This site on the target poses a mixed chemical problem. Greasy side chains sit among basic ones that want a negative partner, and nearby loops expose backbone polar groups. A binder has to cover the first, pair with the second and satisfy some of the third, all in one pose. The target is a DNA-binding transcriptional regulator of the IscR family, from Bacillota. Every structure and every verdict on binding here comes out of a computation, not an experiment.

Target sequence: MQITSRFTIAIHILGAIDYFHGKVPVNSTLLAQSIGANPVIVRGVMAKLSKAGYILASKGKNDITLKTSLNDITFYDIYQLVDDSAQKGLFHFHENPSPDCPVGHNIHQALDGKLDQVQDAMENEMKKITVGDVVDDLMIAINKNCQD

Starting binder, a 93-residue minibinder: GNEEDEELEEKFIEFYEKNKDNGKYDSVELAMMYVSMKAVVSGDEKALEEVKEFFAGYFDEIGIDEEELEEYVEFDEELIKMDKEFFKKLLNQ

Co-folded model of the target and the binder:
């Protein structure tokens, strides 16, 4: 239930860097053109990827490269890095349940564990999928469209 | 133009008020958008350098090396054009 596309933008950045490496220099302009999102958001996501050690911008070369194999970056790693849901959870509990109502007084005790169970299931699935899996499928799709 | 700059700034204030509390953008992102919008609309080299300084402060806070910063906050003619088009599209909705 993502309000923004920062998760998919991060994966798009990594895939584009991988695809264009050795073909053309990969810079902020190329990435912004490929992604089609607000350049400010793209730059912010690039900064987080750099801090995580996934990409490197060589000064003076105007060319961004990968520092990590994409097979070593899980969806969970990206989720933790760029998504507010990773920080706050998927579910935003309403504030101030009435302590004077038996339901309001006890709703957290009844509901929190179940919300944690759903959150954990999603996160566990994200740990099984890598950015490399996406790039593999991307290459299949690209090759199919070039033959058509 | 001065008239287009004033109109865009008024529209950004409306955008900010609409989005400051809806969880779609955090306050740092909105500040970066504002500073970037003003710089790319004006085209002034000094304003573009001020954007770099704003981003440098943010990136230093999150641990990005100053040497890498220049590649992330570079404004060539094509990127400036893209920024302008995105801000016009974003603020005219």
């Amino acid at each position: 239930m993502q309000i923004t596309s920062r998760f998919t933008i991060a994966i798009h950045i990594l895939g584009a860097i991988d695809y264009f490496h050795g073909k053309v220099p990969v810079n902020s302009t190329l990435l912004a053109q490929s992604i089609g999102a607000n350049p400010v958001i793209v730059r912010g996501v690039m900064a987080k990827l750099s801090k995580a050690g996934y990409i490197l911008a060589s000064k003076g070369k105007n060319d961004i490269t990968l520092k990590t194999s994409l097979n070593d970056i899980t969806f969970y790693d990206i989720y933790q890095l760029v998504d507010d849901s990773a920080q706050k959870g998927l579910f935003h509990f309403h504030e101030n349940p009435s302590p004077d109502c038996p339901v309001g007084h006890n709703i957290h005790q009844a509901l929190d564990g179940k919300l944690d169970q759903v959150q954990d299931a999603m996160e566990n699935e994200m740990k099984k999928i890598t950015v490399g899996d996406v790039v593999d499928d991307l290459m299949i799709a690209i090759n199919k469209n070039c033959q058509d | 133009g001065n008239e287009e700059d004033e109109e865009l700034e008024e529209k950004f204030i409306e955008f900010y008020e609409k989005n400051k509390d809806n969880g779609k953008y955090d306050s740092v992102e909105l500040a970066m958008m504002y500073v970037s919008m003003k710089a790319v609309v004006s085209g002034d080299e000094k304003a573009l350098e001020e954007v770099k300084e704003f981003f440098a402060g943010y990136f230093d806070e999150i641990g990005i090396d100053e040497e890498e910063l220049e590649e992330y906050v570079e404004f060539d003619e094509e990127l400036i054009k893209m920024d302008k088009e995105f801000f016009k599209k974003l603020l005219n909705q």

On the target, the basic side chains include R6, R43, K51 and K59, and the greasy ones include V40, I41, M46, A47 and A57. In the starting binder, E29 on helix 2 pairs with target R6, helix 4 runs along target residues 43 to 60, and helix 5 covers target residues 29 to 43.

**Variant 1: S36→R, E67→R, E71→I**

Three mutations go in together. Binder S36, on helix 2, makes only slight contact with target V40. On helix 4, E67 lies against target K59, while E71 rests on A57 and K59 and its side chain hydrogen-bonds the backbone of G60. The way I see it, S36→R, E67→R and E71→I together are a predicted loss for binding, and the running best stays as it is. The model finds no reliable pose, so there are no new contacts to read. A likely reason is charge: two acids near K59 disappear, and one becomes a base.

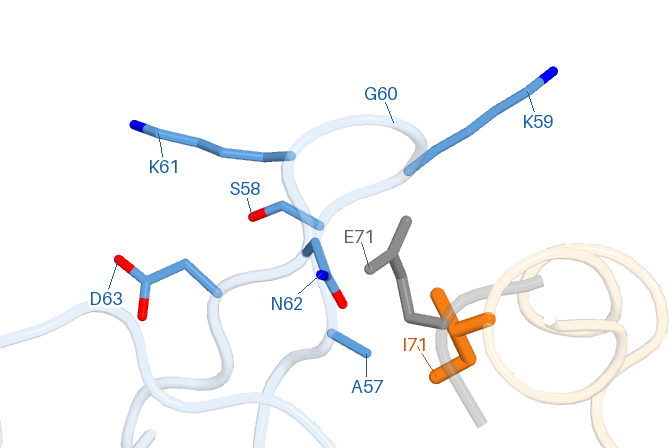
E71→I in close-up, old side chain gray, new one orange, with target residues A57 to D63 in blue. Each close-up shows one of several predicted models, with close polar atoms joined by dashes; only those that persist from model to model count as bonds in the text.

**Variant 2: I64→L, E67→V, M82→P**

Binder I64, in a loop, sits against target A47, S50 and K51. E67 again lies against K59, and M82 on helix 5 covers A32 and Q33. The model says I64→L, E67→V and M82→P together weaken the interface with the target, so none is kept. The pose is again unresolved. Proline inside a helix usually disturbs it, which may be what happens at position 82, but the three mutations cannot be separated.

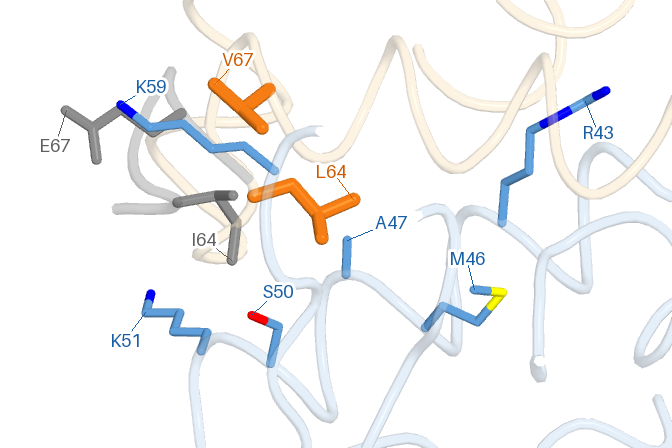
I64→L and E67→V, laid onto the earlier design's pose, near target R43, M46, A47, S50, K51 and K59.

**Variant 3: F55→Y, E74→D, M82→Q**

Binder F55 on helix 3 and E74 in a loop each graze target R43, and M82 covers A32 and Q33. Variant F55→Y, E74→D, M82→Q -> predicted affinity gain, and all three mutations carry forward into a new running best. Y55 now hydrogen-bonds R43 and lies against it, D74 has no steady contact, and Q82 only skims T29, A32 and Q33. Some contacts made by E68, F75 and D76 drop out. The tyrosine hydroxyl, a polar group beside a basic side chain, is the most visible addition, though the gain belongs to the set.

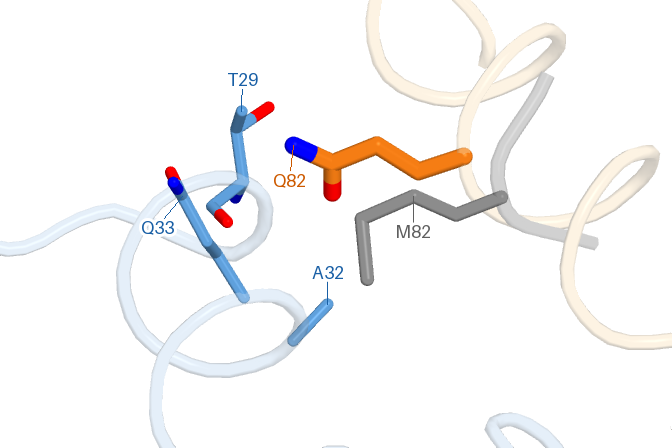
M82→Q in close-up, with target residues T29, A32 and Q33.

**Variant 4: E29→R, F75→M**

Binder E29 forms a salt bridge with target R6 and also covers I41. F75, in a loop, has no steady target contact in the running best. Following E29→R and F75→M, the complex with the target is predicted to be far less stable, and both mutations are dropped. No trustworthy pose emerges. The probable problem is R29, which would set a positive charge near R6 where a negative one was.

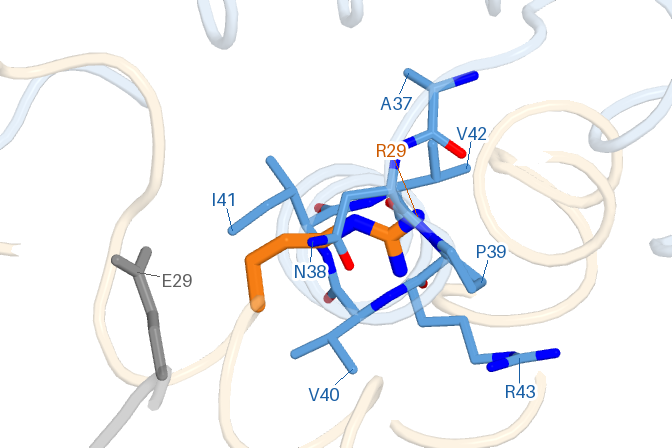
E29→R, laid onto the earlier design's pose, near target residues A37 to R43.

**Variant 5: E29→F**

This variant changes position 29 alone, replacing the acid that pairs with target R6 and touches I41 with a large aromatic. Binding strength for the E29→F variant seems lower than for the running best, by prediction, so E29 stays. The pose shifts: F29 lies against R6, G44, V45 and K48, and D26 gains a salt bridge with K48. In exchange, Y55 loses its contacts with R43 and M32 leaves V40. Phenylalanine finds plenty to touch but has no charge to offer R6, which probably costs more than the new contacts return.

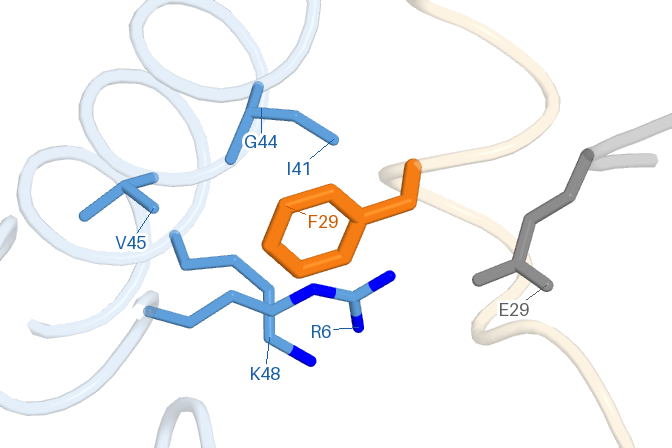
E29→F, with the old binder laid onto the new pose, near target R6, I41, G44, V45 and K48.

**Variant 6: M33→K, E71→A**

Binder M33, on helix 2, covers target V40. E71 lies along A57, S58 and K59, and its side chain hydrogen-bonds the backbone of G60 and N62. Carrying M33→K and E71→A, the binder forms a predicted interaction with the target that is far weaker than that of the running best, and neither mutation is kept. The model cannot place the complex with confidence. Both changes look costly on paper: a charge arrives at greasy V40, and alanine is too short and nonpolar to replace the glutamate's hydrogen bonds.

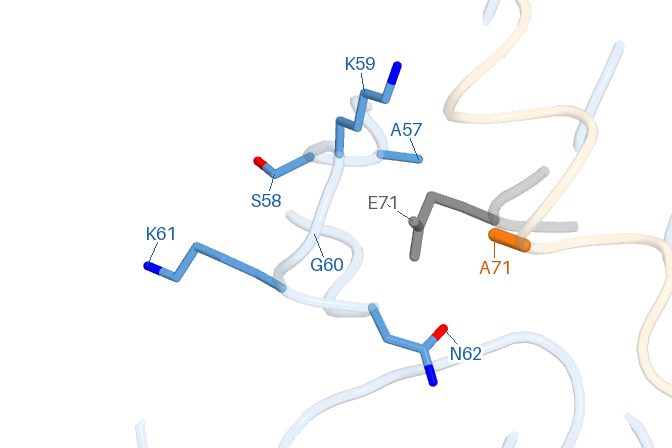
E71→A in close-up, with target residues A57 to N62.

**Variant 7: E29→Q, Q82→R, F86→L**

E29 is again the partner of target R6. Q82 touches T29, A32 and Q33 lightly, and F86, further along helix 5, covers A37, N38 and P39. The way I see it, E29→Q, Q82→R and F86→L together are a large predicted loss for binding, and the running best is unchanged. The pose is uncertain. Glutamine is close to glutamate in size but uncharged, so the lost pairing with R6 is a plausible contributor; the other two mutations may matter as much.

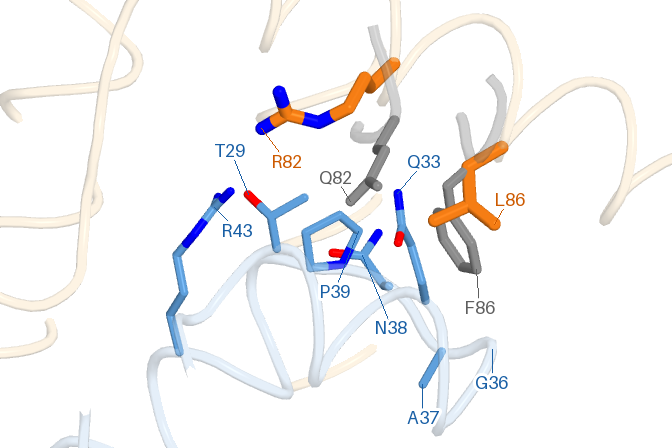
F86→L and Q82→R in close-up, with target T29, Q33, G36, A37, N38, P39 and R43.

**Variant 8: E29→R, E78→I**

Arginine returns at position 29, this time beside a change at E78, a helix 5 residue that only brushes target T29. The model says E29→R with E78→I greatly weakens the interface with the target, so both are discarded. Again there is no dependable pose. Like charges at R29 and R6 remain the simplest explanation, since E78 has little contact to lose, but this pair does not isolate either mutation.

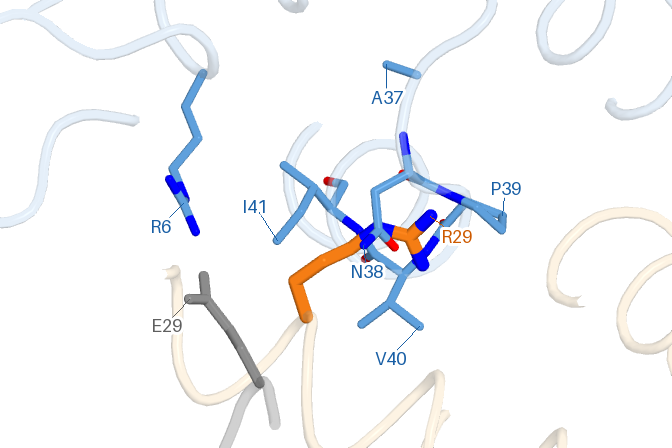
E29→R, laid onto the earlier design's pose, near target R6 and residues A37 to I41.

**Variant 9: D83→F**

Binder D83, on helix 5, forms a salt bridge with target R43. The single mutation swaps that charge for an aromatic ring. Variant D83→F -> predicted affinity gain, and F83 joins the running best. The pose shifts, and F83 now lies against P39. E29 reaches V40, F59 reaches R43 and E68 reaches L56, while Y55 loses its contacts with R43. D26 also no longer sits close to the like-charged D84. Covering greasy surface at P39 seems to be worth more here than the salt bridge.

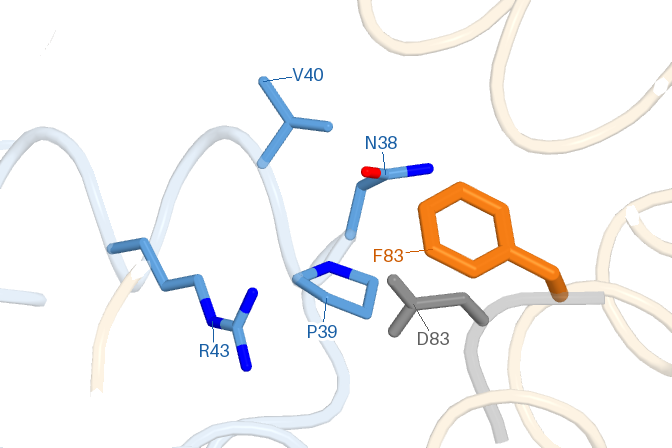
D83→F in close-up, with target residues N38, P39, V40 and R43.

**Variant 10: E70→L, Y72→Q, E78→D**

Binder E70, on helix 4, skims target G60 and K61. Its neighbor Y72 covers R43, M46 and A47, its side chain hydrogen-bonds the backbone of M46, and its own backbone hydrogen-bonds R43. E78 rests on T29. Following E70→L, Y72→Q and E78→D, the complex with the target is predicted to be far less stable, and all three are dropped. The pose is not resolved. Q72 would put a polar side chain against greasy M46 and A47, a likely but unisolated cause.

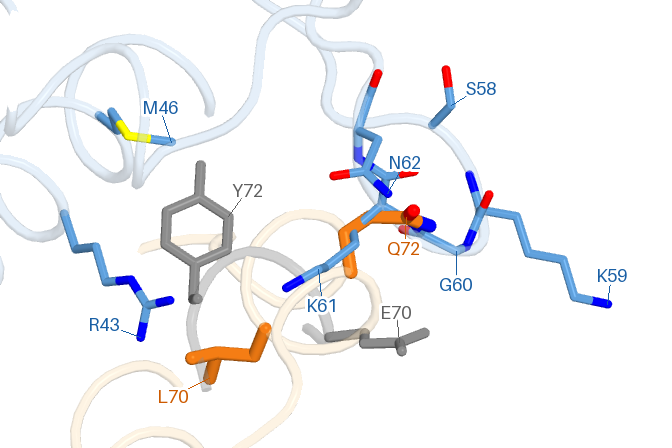
Y72→Q and E70→L, laid onto the earlier design's pose, near target R43, M46 and residues S58 to N62.

**Variant 11: E68→N, E71→D, V73→P**

All three mutations fall on helix 4. E68 hydrogen-bonds target S50 and the backbone of A57, and also covers L56. E71 touches N27, S28, A57 and I64, with hydrogen bonds to S28. V73 has only slight contact with R43. Binding strength for the E68→N, E71→D, V73→P variant seems far lower than for the running best, by prediction, and nothing carries over. The model settles on no pose. Proline within this helix is the plainest suspect, though D71 is also shorter than the glutamate it replaces.

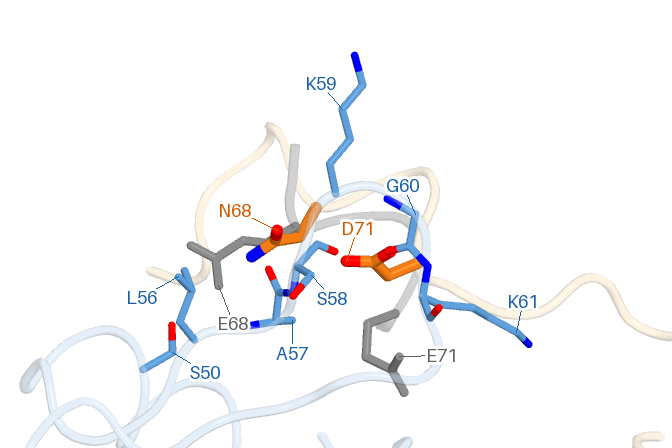
E71→D and E68→N, laid onto the earlier design's pose, near target S50 and residues L56 to K61.

**Variant 12: V73→L**

Here position 73 changes alone, from valine to the slightly larger leucine, at a spot that only grazes target R43. Carrying V73→L, the binder forms a predicted interaction with the target that is far weaker than that of the running best, so V73 stays. No firm pose comes back. The contacts do not explain so large a drop; the extra bulk may fit poorly, but that is a guess.

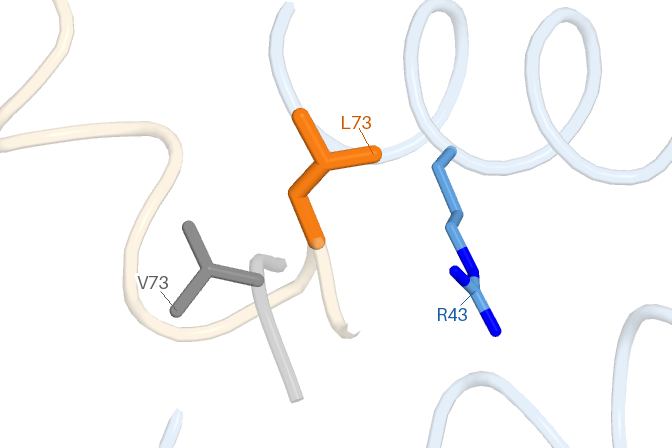
V73→L in close-up, with target residue R43.

**Variant 13: E71→N, Y72→L**

E71 brings its contacts around target S28 and A57, and Y72 its cover over R43, M46 and A47. The way I see it, E71→N with Y72→L is a predicted loss for binding, and the running best holds. This time there is a pose to inspect. N71 hydrogen-bonds the backbone of A57 and S58 but gives up S28. L72 keeps its backbone hydrogen bond to R43 and now touches A57. Losing the negative charge at 71 may hurt, but the pair leaves the blame open.

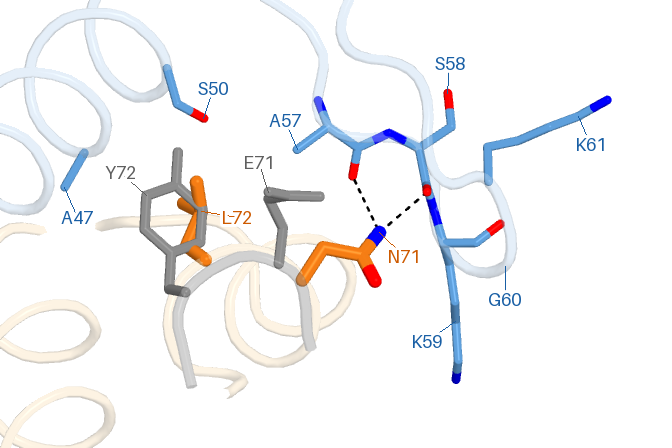
E71→N and Y72→L in close-up, with target A47, S50 and residues A57 to K61.

**Variant 14: I64→V, Y72→L**

Leucine appears again at position 72, now beside a small trim at I64, which rests on target A47. The model says I64→V with Y72→L strengthens the interface with the target, and both mutations enter the running best. V64 keeps A47. L72 keeps its backbone hydrogen bond to R43 and touches M46 and A57, without the tyrosine's hydrogen bond to M46. Y55 regains R43, F59 reaches G44 and E70 reaches K59. A greasy leucine suits greasy M46 and A57, a reasonable inference for a shared gain.

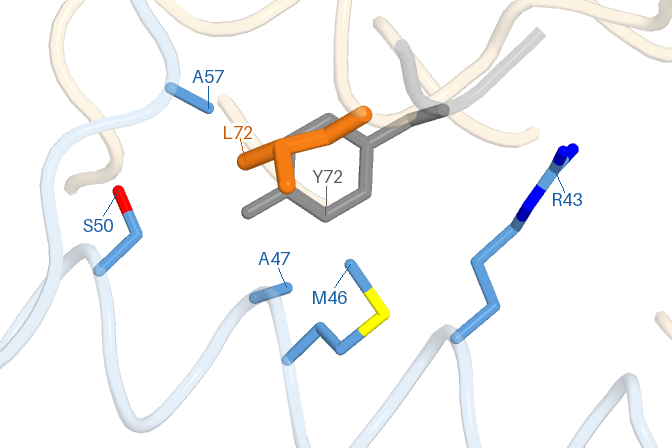
Y72→L in close-up, with target residues R43, M46, A47, S50 and A57.

**Variant 15: E71→N, V73→L**

In the running best, E71 lies against target A57 and its side chain hydrogen-bonds the backbone of G60 and N62, while the backbone of V73 hydrogen-bonds R43. Variant E71→N, V73→L -> large predicted affinity loss, and neither mutation is kept. The pose moves. N71 and L73 make only passing contacts, Y55 turns to N38 and V40, and the E29 salt bridge with R6 disappears. The shorter, uncharged N71 probably holds the loop less well, but L73 is an equal suspect.

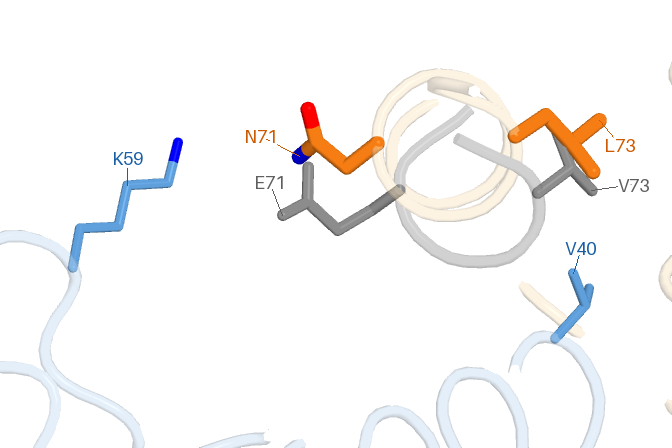
E71→N and V73→L, with the old binder laid onto the new pose, near target V40 and K59.

**The best design and what the target wants**

The overall best is variant 14, which carries F55→Y, I64→V, Y72→L, E74→D, M82→Q and D83→F. It is predicted to bind far better than the starting design.

Final binder: GNEEDEELEEKFIEFYEKNKDNGKYDSVELAMMYVSMKAVVSGDEKALEEVKEFYAGYFDEIGVDEEELEELVDFDEELIKQFKEFFKKLLNQ

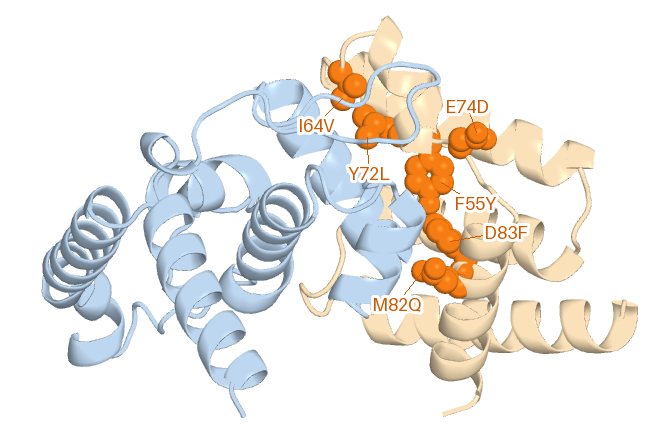
The whole final complex, target pale blue and binder pale orange, with the side chains that differ from the start as orange spheres.

The predictions favor an acid at binder position 29, facing target R6. Phenylalanine alone lowers the predicted binding there, and arginine and glutamine appear only in losing combinations. They also favor glutamate at 71, near A57 and the backbone of G60 and N62: isoleucine, alanine, aspartate and asparagine all sit in losing variants, though never alone. Valine at 73 is best left alone, since leucine by itself is costly even though the contacts do not say why.

Elsewhere the surface rewards greasy cover. An aromatic at 83 against P39 and V40 is the clearest single gain, even at the price of a salt bridge with R43. Leucine at 72 suits M46 and A57 in the best design, but it also appears in one losing pair, so its neighbors matter. Small, greasy valine at 64 is compatible with A47, and tyrosine at 55 with R43, although both arrive in company. What the predictions advise against is positive charge near R6, and, with less certainty, proline within helices 4 and 5 and a lysine facing V40.